The target is a DUF1249 domain-containing protein from Gammaproteobacteria.

Target sequence: MLVDSYILPQWLANPRSFSGLMALYEANFIKLNQLIAGLQECTGQHLSQSDSDHNLHLSVEGRTKYTCELRLTYLFDEAKHPRDDVGPVADPDLITRVFLDARMADVQSWINLSRHEMLRSLHDRYRREIDRRWARNMMLSKWLDYLLDNRHFFPVKQGFRGWSFDQTVDSIKV

Starting minibinder: MSEDEKVRKEIDEIFQKVKDRLEELGLLDEIVEYKLYKLMKMSFGYYEWNKNKIDKEDILEYVRSLGNMYKEDVIEQAQ

In silico complex, binder last:
Amino acid sequence: MLVDSYILPQWLANPRSFSGLMALYEANFIKLNQLIAGLQECTGQHLSQSDSDHNLHLSVEGRTKYTCELRLTYLFDEAKHPRDDVGPVADPDLITRVFLDARMADVQSWINLSRHEMLRSLHDRYRREIDRRWARNMMLSKWLDYLLDNRHFFPVKQGFRGWSFDQTVDSIKV
Amino acid sequence: MSEDEKVRKEIDEIFQKVKDRLEELGLLDEIVEYKLYKLMKMSFGYYEWNKNKIDKEDILEYVRSLGNMYKEDVIEQAQ
């Protein structure tokens, strides 16, 4: 055999299998843990500034014993909208749920699991559900690679609250 | 035992059944066991997040679907 499955990650060799999706969840957790120094305990809002990329905002939206919910988005400093500090946001609707104990991260669908009928109808179509989850988690994975390549980093656990950027800007260094 | 503990036990049983079935088929190894363990832990997280929003039986049905998706994936790759 000229190519062995060990040369390619499982999710690349069979990118839309459930095992591949699990590997993607695991990869996203690793990348988030590299981006956020205090992922296990972080709270509040954080700002990352990069010489080569837009400002990046992190908001910890919620936390349970085993999970947290993160929102990552770009902040655009555009003079066209002086009363709106945020211009076009690259990814404002992709809320990431982190399963801290499982060491996995999954981009949450805007369609809530509270839609019981949709969940039940999807049982006969596991491949379609896997494909949908793959697409949104791959988008996050590619974005995290780009963020890390541009040296984004959130170094502290306690973030700021509200719109006061002065309190956190000095703690973020490139 | 609390309702949370009962549901976590049911989740554990769901993944134990998947583990037992894969063992019967000769498809259980260290990697498969670890993946099932991770899915179980993720399922505890899904329950914790949704227990006040979604009916317990619907959460358990979703967890069963996760176990079945992985089980079928392991079986398919073995063939």

Every structure and every change in binding described here is computed, not measured.

Problem 1. Which way does predicted affinity move when the binder takes the replacements Lys38Leu and Met69Arg?

Solution. Downward, so the starting design remains the incumbent, the best so far. In binder helix 2, Lys38 forms a salt bridge with target Glu26 and a hydrogen bond to the Ala102 backbone. Leucine can do neither and keeps only the packing against Met104. In helix 3, Arg69 retains target Phe18 but gives up Tyr126 and Ile130, and the pose shifts. Losing lysine's polar contacts is a plausible cause.

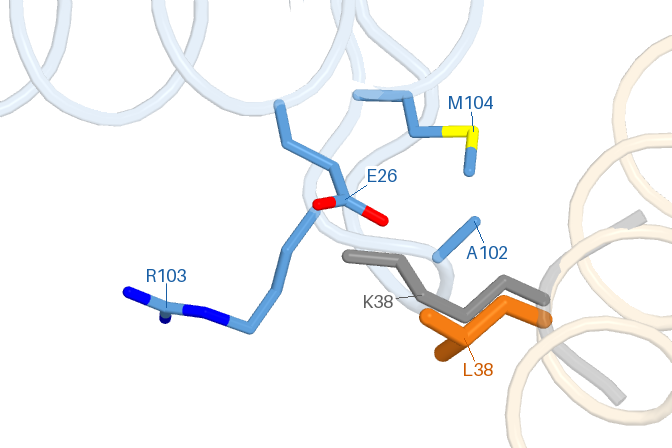
Lys38Leu near target Glu26, Ala102 and Met104, with the old side chain gray, the new one orange and target residues blue. These views use one predicted model apiece and draw its polar contacts as dashes; the text counts only contacts that most of the models share.

Problem 2. Is predicted binding gained or reduced with Leu39Ile and Leu66Tyr?

Solution. Reduced. Leu39, in helix 2, rests against target Phe18 and Met22, whereas isoleucine, branching closer to the backbone, reaches only Met22. In helix 3, Tyr66 presses on Phe18, which leucine merely grazes, but evidently this does not rescue the pair.

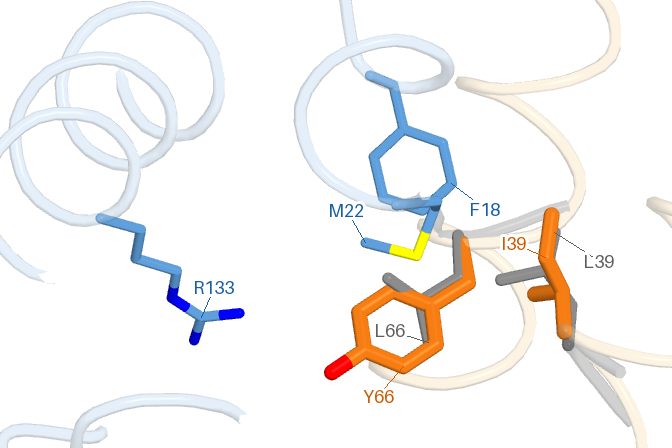
Leu39Ile and Leu66Tyr with target Phe18, Met22 and Arg133.

Problem 3. Can you tell how modelled binding shifts, if at all, with Tyr46Phe and Glu48Leu?

Solution. It shifts downward. Both sit in helix 2. Tyr46 lies against target Leu113, while the phenylalanine only brushes Arg97 and Phe99. Leu48 trades a faint touch on target Thr64 for packing against Tyr66. Binder Lys41 also loses its salt bridge to target Asp101. No single change clearly accounts for the decline.

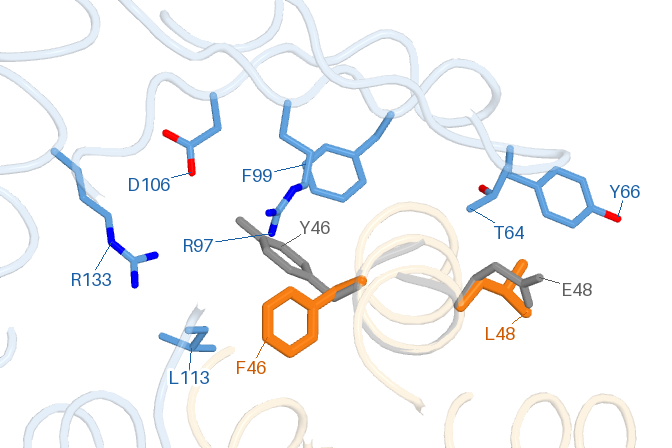
Tyr46Phe and Glu48Leu with target Thr64, Tyr66, Arg97, Phe99 and Leu113.

Problem 4. True or false: compared with the incumbent, Leu39Phe and Asp73Ser change predicted binding very little.

Solution. False; it deteriorates sharply, and the variant cannot be placed reliably on the target. In the incumbent, Asp73 of helix 3 contacts target Phe18 and hydrogen-bonds to Ser19, including its backbone. Serine may be too short for this role, and a rigid ring may fit poorly where Leu39 meets Phe18 and Met22.

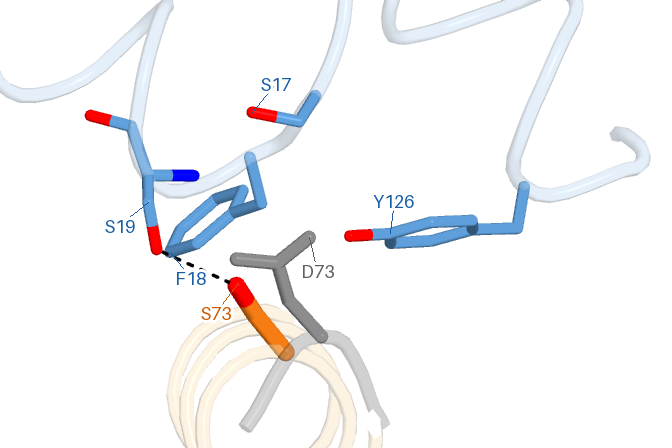
Asp73Ser with target Ser17, Phe18 and Ser19.

Problem 5. Do Leu39Trp and Asp58Tyr improve complementarity with the target?

Solution. No, computed binding worsens. Trp39 keeps target Phe18 and Met22 and extends to Tyr25 and Met104. In helix 3, Asp58 skims target Leu119, while tyrosine finds no lasting partner. The contacts do not explain the loss, but they show that touching more surface does not guarantee a better design.

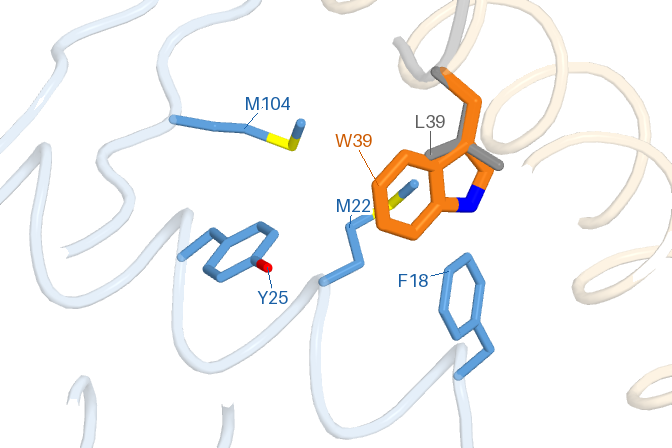
Leu39Trp with target Phe18, Met22, Tyr25 and Met104.

Problem 6. Do Met40Lys and Glu61Ala reduce predicted binding?

Solution. No, it holds about level, and the incumbent stays. Position 40, in helix 2, has no persistent target contact as methionine or lysine. Glu61, in helix 3, has none either, and alanine only grazes target Leu122. Both probably lie too far from the interface to matter much.

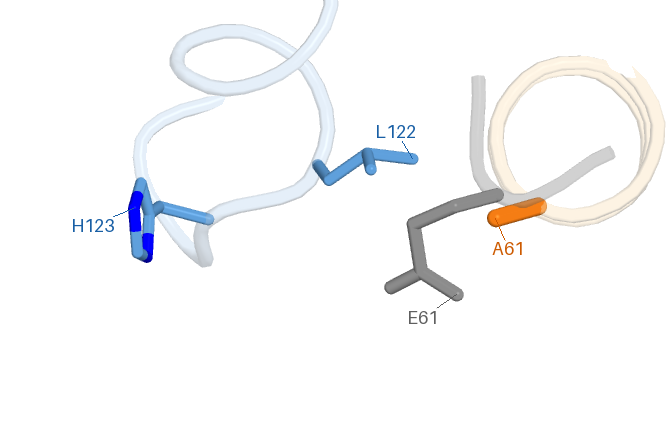
Glu61Ala with target Leu122 and His123.

Problem 7. In which direction do Gly45Asp and Gln77Tyr move the expected affinity?

Solution. Steeply downward, leaving no trustworthy pose. Gly45, in helix 2, lies close to target Thr67 and Phe99, where there may be no room for a charged side chain. Gln77, in helix 3, lightly touches target Asn14, Ser17 and Ser19, and tyrosine could crowd them. This step cannot separate the two possibilities.

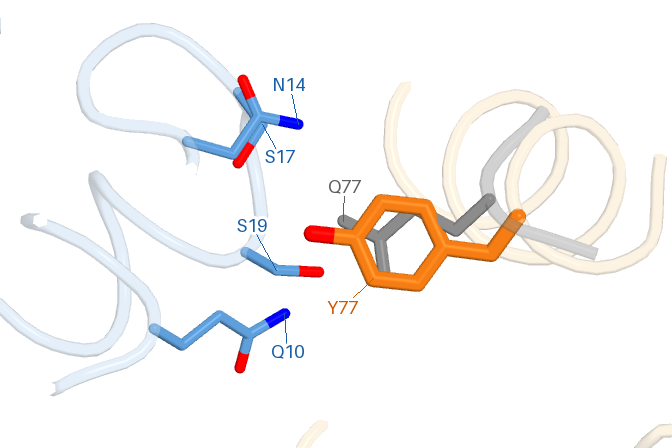
Gln77Tyr, laid onto the earlier design's pose, with target Gln10, Asn14, Ser17 and Ser19.

Problem 8. Does the binder gain or lose modelled affinity with Tyr46Phe and Asp73Ala?

Solution. It loses. This time Phe46 keeps target Leu113 and adds Met118. Ala73, however, forfeits the hydrogen bonds to target Ser19 and scarcely reaches Phe18. Together with step 4, this suggests the aspartate is valuable, although Tyr46Phe also appears in another weaker design and may share responsibility.

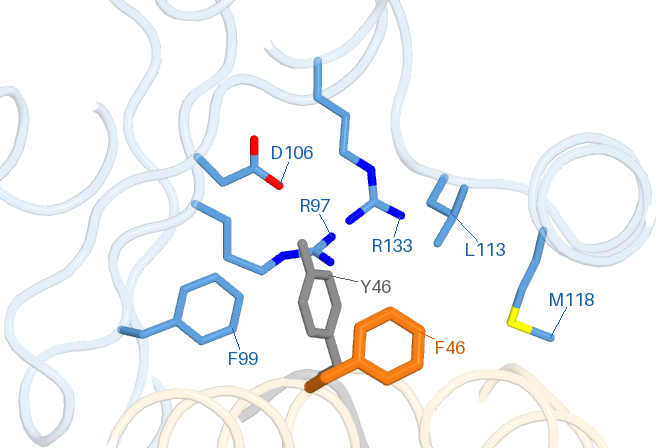
Tyr46Phe with target Arg97, Phe99, Leu113 and Met118.

Problem 9. Could you say how predicted binding shifts, if at all, with Leu39Asp and Glu61Asp?

Solution. It shifts far downward, and no dependable binding arrangement emerges. Position 61 tolerates alanine in step 6, so suspicion falls on position 39. Aspartate there would put a charge against the target's nonpolar Phe18 and Met22, giving up water without gaining a polar partner.

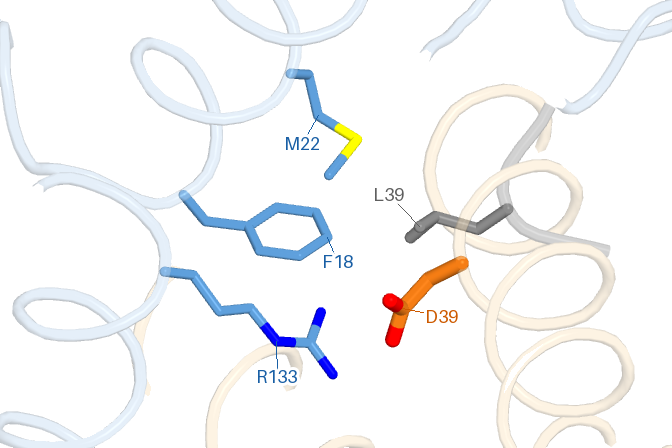
Leu39Asp with target Phe18, Met22 and Arg133.

Problem 10. True or false: Asp58Tyr with Leu66Ala leaves computed binding nearly unchanged.

Solution. False; it deteriorates. Tyr58 again makes no stable target contact. Leu66 lightly touches target Phe18 and Arg133, and alanine keeps only the touch on Phe18. Such small contact changes explain little, though shrinking a leucine might loosen the binder's own helical packing.

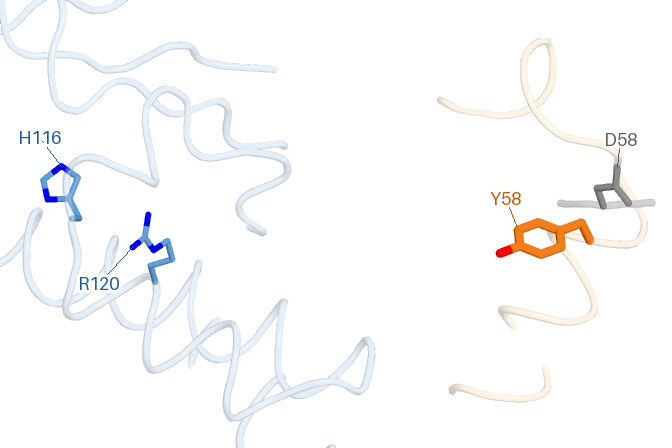
Asp58Tyr with target His116 and Arg120.

Problem 11. Do Lys35Arg and Tyr62Asp make the interface more complementary?

Solution. No, predicted binding worsens. In helix 2, Arg35 still lies against target Met22 but lacks lysine's salt bridge to Glu26. In helix 3, Tyr62 packs against and hydrogen-bonds to target Arg133. Aspartate has a suitable charge for arginine yet makes no steady contact, presumably because it is too short.

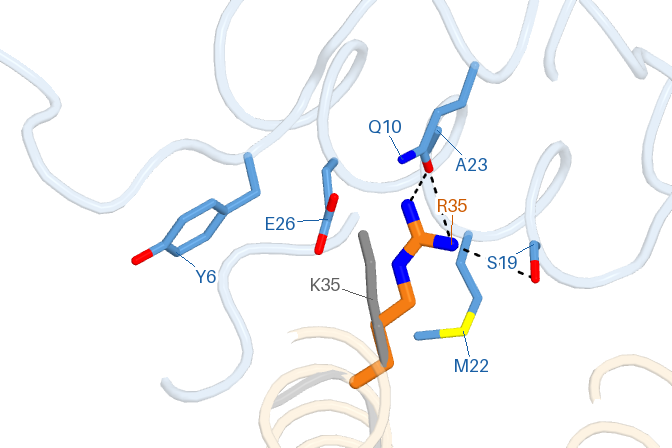
Lys35Arg with target Ser19, Met22 and Glu26.

Problem 12. Do Arg8Asn and Asp58Ile weaken modelled binding?

Solution. No, it stays about the same, and neither is kept. Asn8, in helix 1, drops arginine's faint contact with target Tyr66. Ile58 settles against target Leu119, previously only skimmed, while binder Asn50, Ile54 and Tyr62 pick up target Met118, Arg115 and Ser121, respectively. This extra packing brings no apparent net benefit.

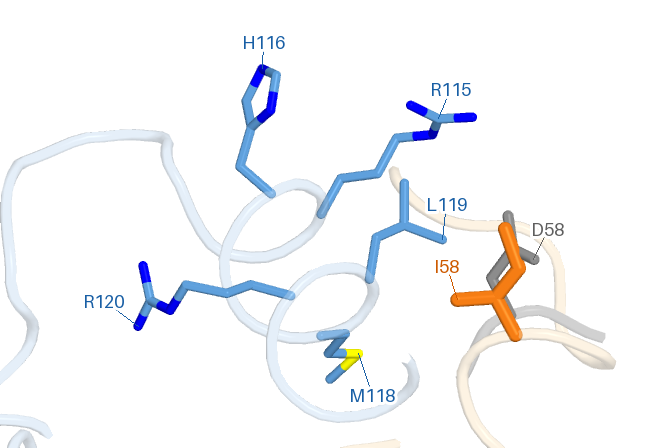
Asp58Ile with target Arg115, Met118 and Leu119.

Problem 13. Where does predicted affinity go with Lys35Arg and Lys38His?

Solution. Far downward. Here Arg35 preserves both the packing on target Met22 and the salt bridge with Glu26. His38, shorter than lysine and mostly uncharged, merely rests against target Ala102, losing Glu26, Met104 and the backbone hydrogen bond. As in step 1, the likely lesson is that position 38 needs length and positive charge.

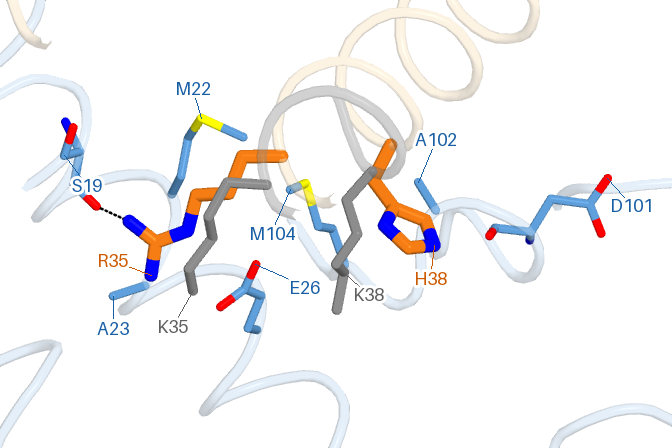
Lys38His and Lys35Arg with target Met22, Glu26, Ala102 and Met104.

Problem 14. Is computed binding gained or reduced with Tyr37Lys and Met69Glu?

Solution. Gained, and this variant becomes the incumbent. Position 37, in helix 2, makes no steady target contact before or after. Binder Glu69 keeps target Phe18 but releases Tyr126 and Ile130, and binder Lys41 and Asn68 lose their links to target Asp101 and Tyr126. These contacts do not explain the gain. Arginine sheds the same packing in step 1, so negative charge may suit position 69 better, though Lys37 could also contribute.

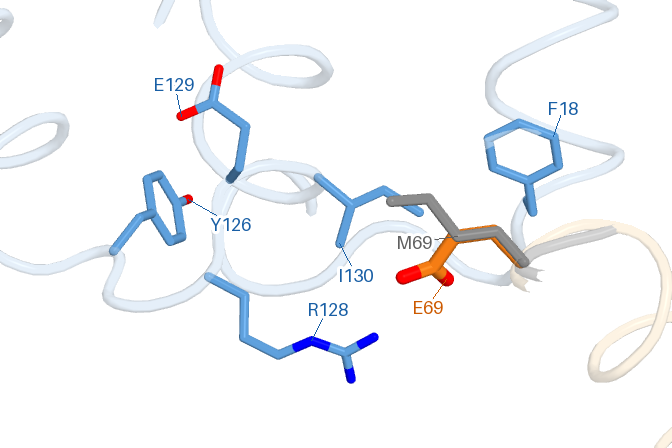
Met69Glu with target Phe18, Tyr126 and Ile130.

Problem 15. Can you say how predicted binding shifts, if at all, when Trp49Glu and Tyr70Leu are added to the new incumbent?

Solution. It shifts upward, and both are kept. Trp49, in helix 2, spreads over target Gly62 to Thr64, Thr67 to Glu69, and Arg97. Glutamate covers less but forms a salt bridge with Arg97 and a hydrogen bond to Thr67, which may outweigh the like charge of the target's nearby Glu69. In helix 3, Leu70 retains target Phe18 and lets go of Met22.

Elsewhere, binder Tyr34 gains a hydrogen bond to target Glu26, and Lys35 exchanges its Glu26 salt bridge for a hydrogen bond to Ser19. Binder Gly45 and Tyr62 lose hydrogen bonds to target Thr67 and Arg133. Neither replacement can be credited alone.

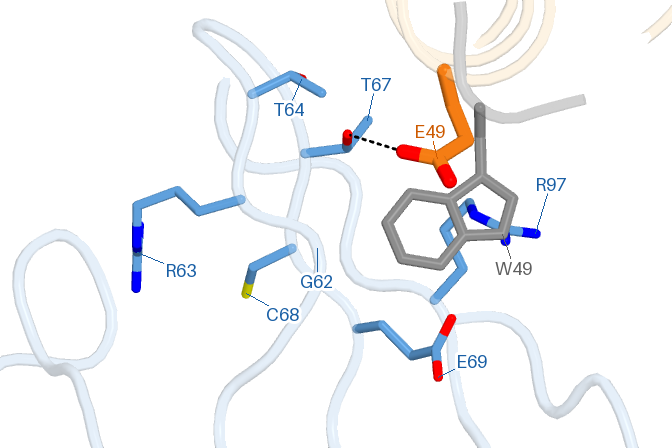
Trp49Glu with target Thr64, Thr67, Glu69 and Arg97.

The best design overall carries Tyr37Lys, Trp49Glu, Met69Glu and Tyr70Leu. It is predicted to bind far better than the start, with a confidently modelled interface.

Final sequence: MSEDEKVRKEIDEIFQKVKDRLEELGLLDEIVEYKLKKLMKMSFGYYEENKNKIDKEDILEYVRSLGNELKEDVIEQAQ

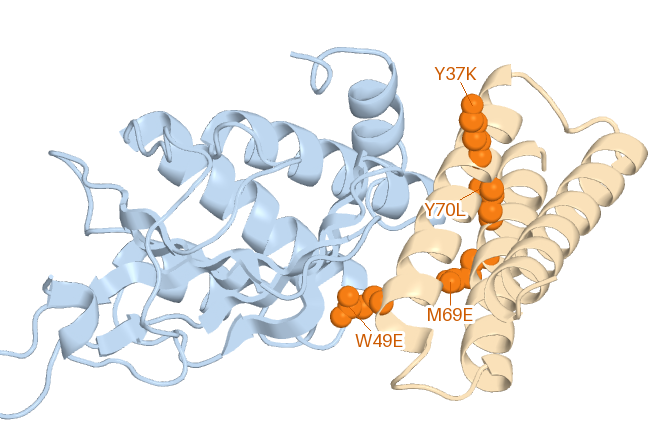
The final complex, with the target pale blue, the binder pale orange and side chains that differ from the start as orange spheres.

The predictions favor a nonpolar center with well-placed charges around it. Binder Leu39, Leu66 and Leu70 cover target Phe18, with Leu39 also meeting Met22, while Met42 lies against target Tyr25, Phe99 and Met104. Position 38 appears to need a long, positive side chain for target Glu26 and the Ala102 backbone, and position 73 an aspartate for target Ser19. Glutamates suit positions 49 and 69, which in the final model form salt bridges with target Arg97 and Arg133.

Because replacements always come in pairs, the cautions are inferences. The predictions argue against charge, aromatic bulk or isoleucine at position 39, shortening Lys38 or Asp73, and enlarging Gly45 and Gln77 together. Positions 40 and 61 look more forgiving, and extra packing near target Leu119 offers no evident reward.